# Nanobody changes at the interface with SsrA-binding protein

The target was SsrA-binding protein.

Target sequence: MSQTKSSTIALNRRARHEFFIEERFEAGLSLLGWEVKSLRAGKCNLTDAYVLLKNNEAWVIGVHIQPLIAASTHVIADPTRTRKLLLRAREIDRLFGEVKQKGHTCIPLAMYWSGGRAKIEIALVKGKQLHDKRDAEKDRDWKREKARVMRNRG

Starting nanobody, numbered sequentially along the chain rather than by an antibody scheme: QVQLVESGGGSVQAGGSLRLSCAASGVYSLFYDIGWFRQAPGKQREFVAAIRRKSGSTYYADSVKGRFTITRDNAKNTMYLQMDSLKPEDTAVYYCNARQKMSESITRNYWGQGTQVTVSS

Co-folded model of the target and the binder:
Amino acid sequence: MSQTKSSTIALNRRARHEFFIEERFEAGLSLLGWEVKSLRAGKCNLTDAYVLLKNNEAWVIGVHIQPLIAASTHVIADPTRTRKLLLRAREIDRLFGEVKQKGHTCIPLAMYWSGGRAKIEIALVKGKQLHDKRDAEKDRDWKREKARVMRNRG
Amino acid sequence: QVQLVESGGGSVQAGGSLRLSCAASGVYSLFYDIGWFRQAPGKQREFVAAIRRKSGSTYYADSVKGRFTITRDNAKNTMYLQMDSLKPEDTAVYYCNARQKMSESITRNYWGQGTQVTVSS
């Protein structure tokens, strides 16, 4: 099932299998010129991306925008650079409050053209499945082993 | 999308050495940590070793400390496990694991397919 409209750049199909979507937001992006060109060619992948909330700002991490061959000759392009999301202050406050709840995070669902600009739909989401018990044991093992290393060094 | 591919497994006699590699594709910079777990037949998967991607801080299970060394090469998106003084008890399928930390309570785990290590007496 796709997003409507021929304006779609990329969809995050993985997200719908991992999470229940609770609330959606449309955000703008601060993009570089080479990124805009790449998006017009459909060179974007959202599969592993998520939204980081820090210092009263929202950022999208892990969005892969592949540079076009022509762009690589003129610009040092980082395909996975961190990109700031443009949201209303009220929306940022909403996201900060909700992401702190256990089992919640924020992820991008789709990227698309709207009004001649690239937009990204992000969502507050809740995990569909409990984490594997082995993952919980790994976290405890990590903390325990880290404490040992710190004591040994002094 | 992220994929982890292990290599370097095989058979060796006790006291020998093996070096495992885990090559990551996709967005390596997303990983908080990367490491190894192992599973012998009929046993639970257990932690072996791990390394923080950014800082390079290392962590080892007691059973392998002093014998195994984990390193990473961030430029090549690859992690290595040097296994020295191998014992028959180290026989297992070894799995590369990487974690993406998405919030305080949500992590996303990536697993490789596993590579067999067999240590004979």

All structures and binding effects described here were predicted by computation, and none was measured.

## CDR3 and the target segment K102 to T105

In step 1, S105G/Y110E was computed to be strongly unfavorable. Binder S105 had hydrogen-bonded to the backbone of target G103 and touched K102, while binder Y110 had hydrogen-bonded to target R14 and D48. The variant could not be placed reliably on the target. Glycine lacks a hydroxyl and glutamate may be repelled by target D48, so either change could have contributed.

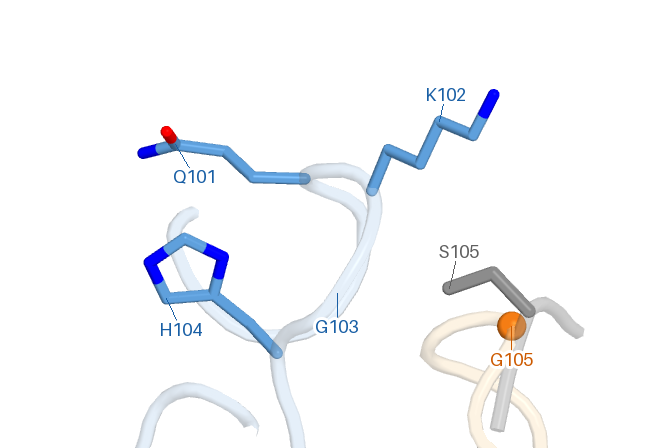
S105G laid onto the earlier pose near target K102 and G103, with the old side chain gray, the new one orange and target residues blue. These views use one predicted model apiece and draw its polar contacts as dashes; the discussion ignores those that don't recur across predictions.

Step 2 introduced M102L/I106V, and computed binding went up. Binder L102 kept the backbone hydrogen bond to target T105 and lay against Y50 and T105, where methionine had touched F19. Binder V106 retained the contacts with target G103, H104 and T105, and binder S103 now also touched T105. Compact hydrophobic side chains appeared to suit this surface, and the pair became the running best.

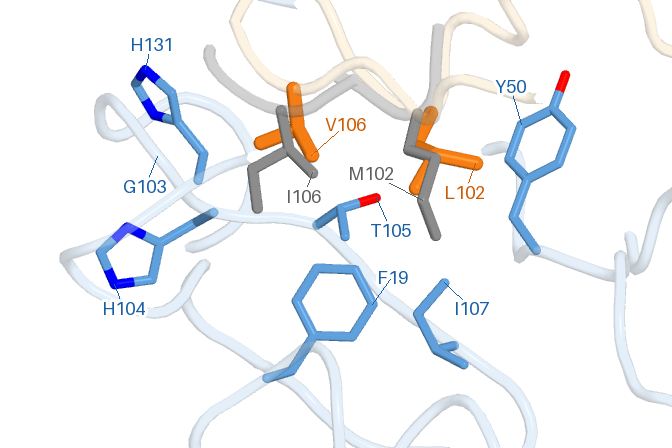
M102L and I106V with target F19, Y50 and G103 to T105.

## CDR1 and the target loops around D48 and T80

The CDR1 changes of step 3, S29K/F31L/I34L, were predicted to be beneficial and were carried forward. None of the original residues had touched the target consistently, and afterward only L31 did, meeting target G62 and T80. Binder G26 and Y28 gained backbone hydrogen bonds to target R14 and D48, respectively, while binder Q1 and V2 lost their contacts. The gain may have reflected a reseating of the whole loop.

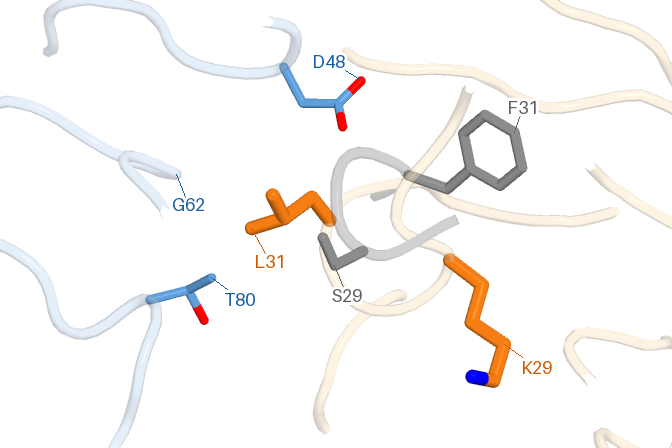
F31L and S29K near target D48, G62 and T80, with the old binder laid onto the new pose.

With Y28W/Y110A in step 4, computed binding went down sharply. Binder Y28 had contacted target D48, H64 and T80, and binder Y110 had by then been hydrogen-bonded to target E18. Neither replacement held a steady contact. The pose moved and binder G26 and L31 also lost their contacts, suggesting that one or both tyrosines had helped position the nanobody.

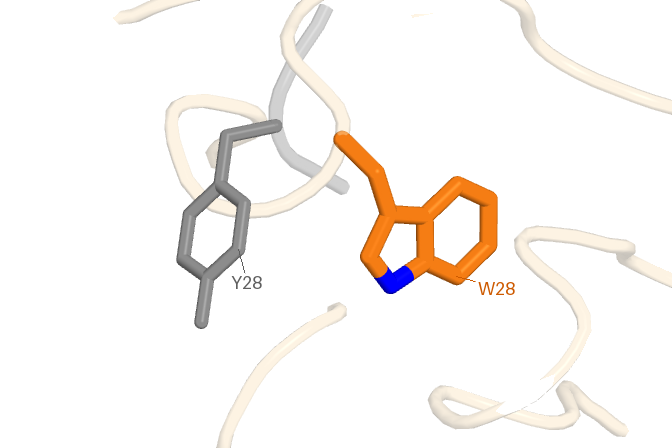
Y28W with the old binder laid onto the new pose and no target residue near enough to draw.

## CDR2 and the target's C-terminal helix

Step 5, R52D/E104L, ranked worse than the running best. In CDR2, D52 turned a like-charge approach to target K146 into a salt bridge, while binder position 104 stayed out of steady contact. However, binder K54 lost its salt bridge to target D78, and binder R108 its hydrogen bond to the target D48 backbone. Those losses may have outweighed the new charge pair.

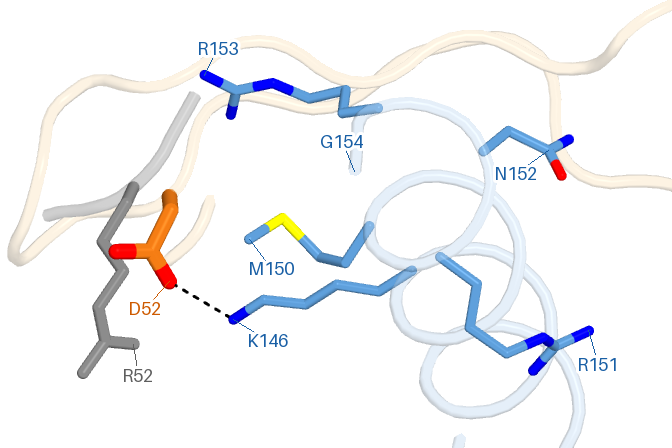
R52D beside target K146 and M150.

G26V/Y59W, in step 6, was computed to be unfavorable. Binder W59 added target R153 to the tyrosine's contacts with V149 and M150. Binder V26 lost the backbone hydrogen bond to target R14, the pose changed, and binder Y28 left target D48, H64 and T80. A branched residue may have disfavored the turn that glycine allowed.

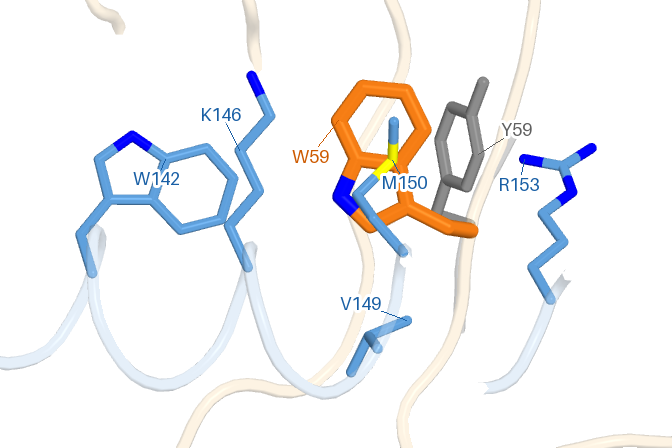
Y59W near target V149, M150 and R153, with the old binder laid onto the new pose.

## CDR1 and CDR3 around target D48 and H104

In step 7, V27A/S103D was predicted to be strongly deleterious. Binder position 27 made only marginal contact before and after. Binder S103 had hydrogen-bonded to the target H104 backbone and rested on T105, whereas aspartate only grazed them, perhaps because it could not donate that bond. Binder G26 and Y28 also lost their backbone hydrogen bonds.

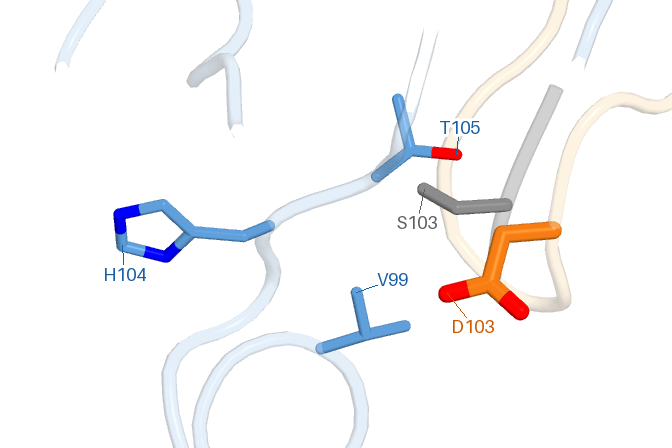
S103D beside target V99, H104 and T105.

Step 8 made Y32H/E104G, which ranked better and became the running best. Binder H32 gave up the tyrosine's hydrogen bond to target D48, and binder G104 only brushed target V99 and H104. The nanobody repositioned, with Q1 and V2 returning to target T47 and D48 as G26 and Y28 lost their backbone hydrogen bonds. These contacts did not clearly explain the gain.

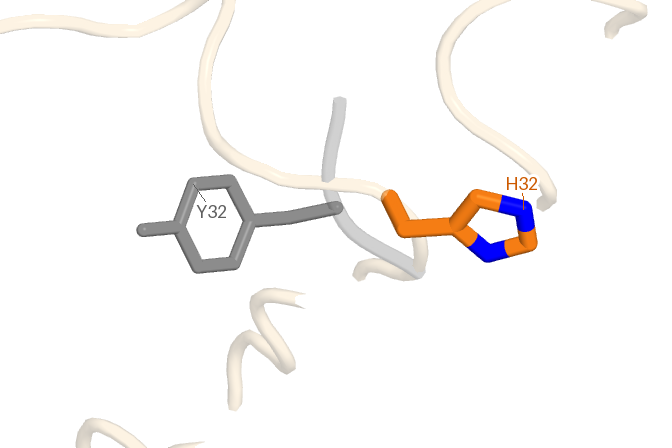
Y32H with the old binder laid onto the new pose and no target residue within drawing range.

For K29R/G104S, step 9, computed binding went down steeply, and no dependable pose emerged. In the running best, binder K29 had come to lie against target T80 and hydrogen-bond to its backbone. Arginine may have fitted there poorly, or serine at binder position 104 may have altered CDR3 near target V99 and H104, although earlier designs had accommodated glutamate there.

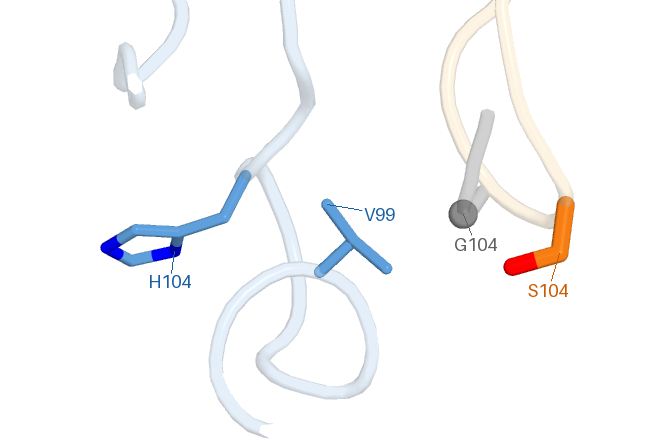
G104S laid onto the earlier pose near target V99 and H104.

## The C-terminal helix and the flanking loops

Y59W/T107D was predicted to be neutral in step 10 and was not kept. Binder W59 reached target R153 as well as V149, while D107 lost the threonine's faint contact with target D139. This tolerance of tryptophan pointed toward G26V as the liability in step 6, though the backgrounds differed.

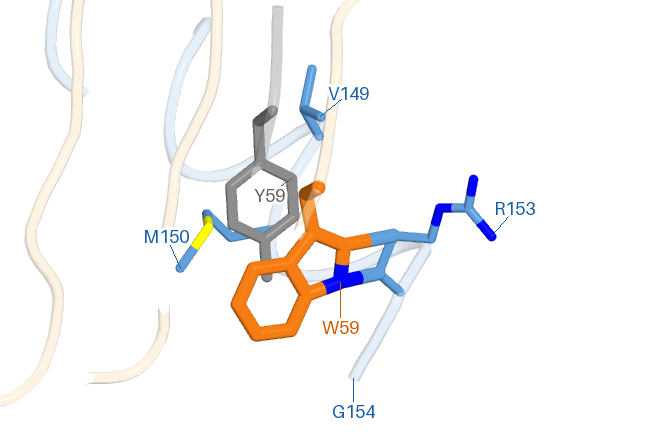
Y59W with target V149, M150 and R153.

Step 11 combined R99S/G104S/V106G and ranked far worse, yielding no reliable complex. Binder R99 had rested on target W142, and binder V106 had covered target G103 to T105, a hydrophobic contact that glycine could not supply. G104S was shared with step 9, making it another suspect, but it was never tested alone.

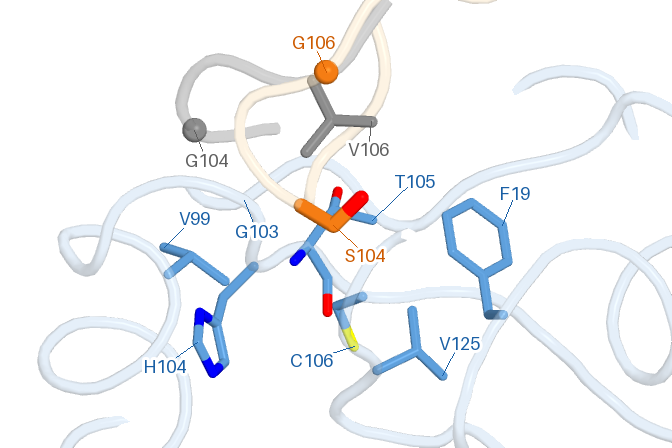
V106G and G104S laid onto the earlier pose near target V99 and G103 to T105.

## The target surface around R14, D48 and Y50

In step 12, L30W/Y110N was computed to be highly unfavorable. Binder L30 had nestled among target D48, Y50, I61 and G62. Tryptophan kept only I61 of these and reached T80 and T82, as though too large for the site. Binder N110 still hydrogen-bonded to target R14 but lost the tyrosine's bond to D48 and its close packing with both.

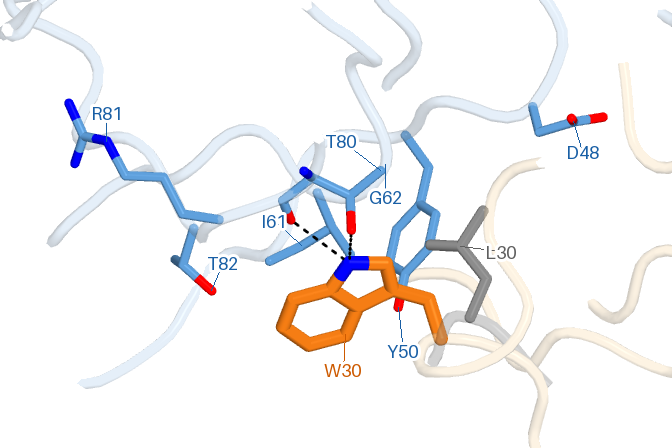
L30W among target D48, Y50, I61, T80 and T82.

Step 13 tested K29S/Y110W, and computed binding went down by a wide margin. Binder S29 no longer contacted target T80. Binder W110 still lay against target R14 and D48 but hydrogen-bonded to neither, suggesting that aromatic bulk could not replace the tyrosine hydroxyl.

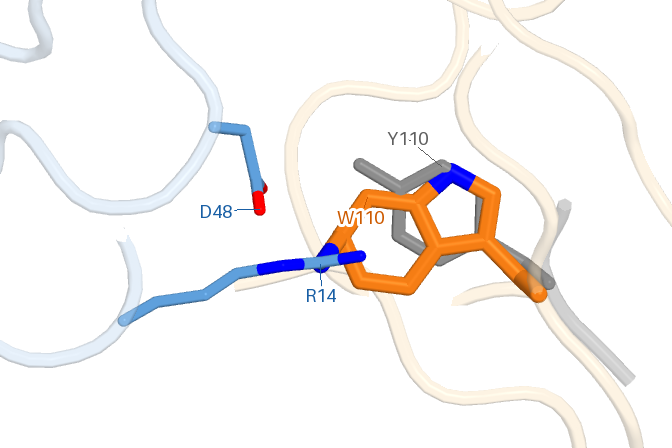
Y110W against target R14 and D48.

The pair L30S/Y59P was predicted to be deleterious in step 14. Binder S30 only skimmed target Y50 and I61, probably leaving the leucine's site underfilled. Binder P59 touched target M150 and R153 in addition to V149, but nearby binder D62 lost its salt bridge to target R148.

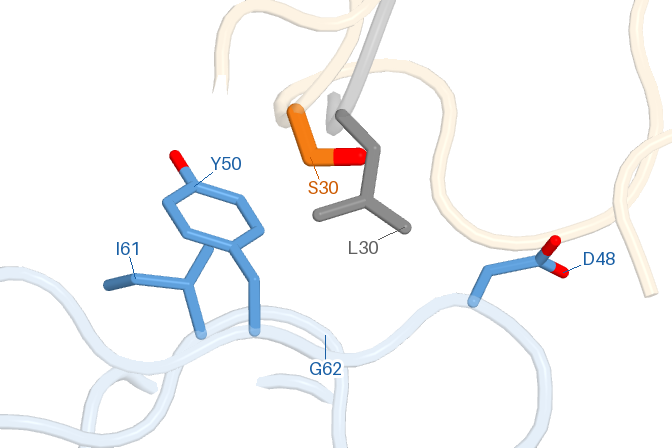
L30S near target D48, Y50, I61 and G62.

V27I/R99D ranked about the same in step 15, leaving the running best in place. Binder I27 added target G62 to the contact with T80. Binder D99 removed a like-charge approach to target K146 but lost most contact with W142. Either the effects offset each other or both positions were tolerant.

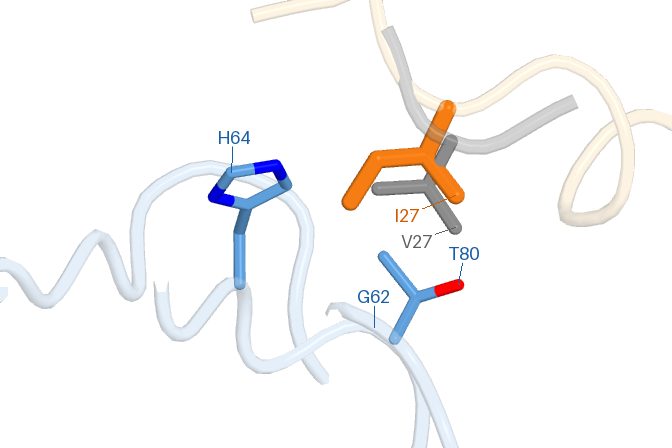
V27I beside target G62, H64 and T80.

In step 16, Q100V/V106S/R108K was computed to be very unfavorable, and the binding pose became uncertain. Binder Q100 and R108 had both hydrogen-bonded to the target D48 backbone, and R108 had formed a salt bridge with target E18. Valine has no side-chain donor, lysine offers fewer bonding geometries than arginine, and serine made binder position 106 polar. Their contributions could not be separated.

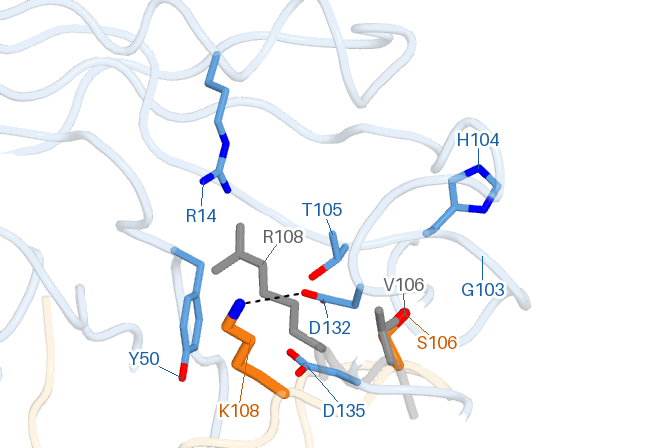
R108K and V106S with target R14, Y50 and G103 to T105.

Step 17, L102V/R108G, ranked much worse and gave no trustworthy pose. Valine may have been too short to span target Y50 and T105 as binder L102 had. Glycine removed the side chain with which binder R108 had engaged target R14, E18 and D48.

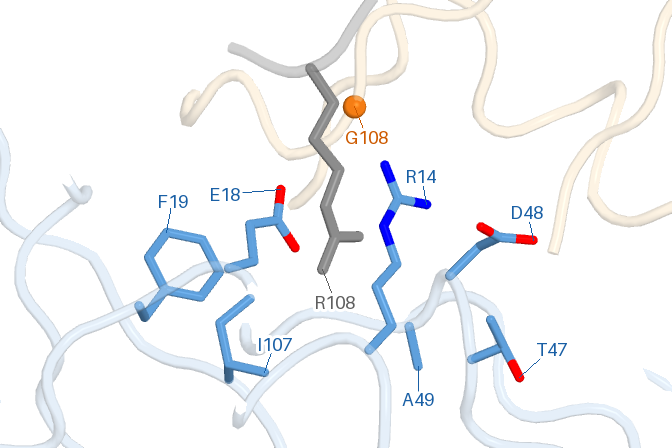
R108G laid onto the earlier pose near target R14, E18 and D48.

## The resulting interface

The best design overall came from step 8 and carried S29K/F31L/Y32H/I34L/M102L/E104G/I106V. It ranked far better than the start, and its interface was predicted with confidence.

Final sequence: QVQLVESGGGSVQAGGSLRLSCAASGVYKLLHDLGWFRQAPGKQREFVAAIRRKSGSTYYADSVKGRFTITRDNAKNTMYLQMDSLKPEDTAVYYCNARQKLSGSVTRNYWGQGTQVTVSS

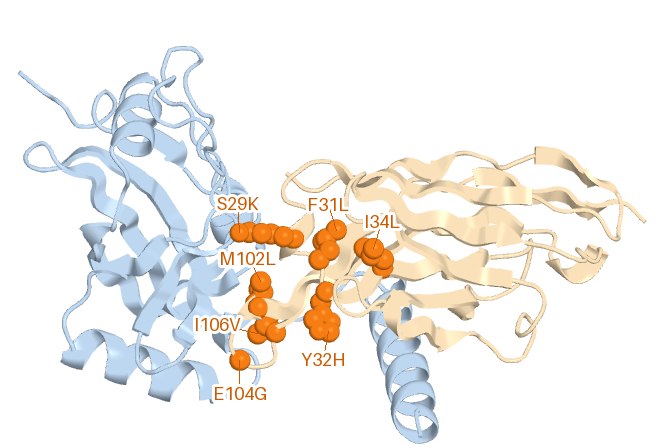
The final complex, with the target pale blue, the binder pale orange and side chains differing from the start shown as orange spheres.

Because changes were always made in groups, preferences at single positions remained inferences. The predictions favored a polar network around target R14, E18 and D48, supplied by binder Q100, R108 and Y110. They favored medium-sized aliphatic residues at binder L30, against target Y50 and I61, at L102, against target Y50 and T105, and at V106, along target G103 to T105. Binder S103 and K29 provided hydrogen bonds to the target backbone at V51 and T80, respectively. On the target's C-terminal helix, binder F37 and F47 supplied aromatic contacts to W142, and binder D62 paired with R148.

The predictions disfavored designs that replaced binder Y110 or R108, made position 30 much larger or smaller, put aspartate at 103 or serine at 104, or stripped the hydrophobic side chain from 106. Designs that added a salt bridge to target K146 or extra contact with target R153 brought no predicted gain.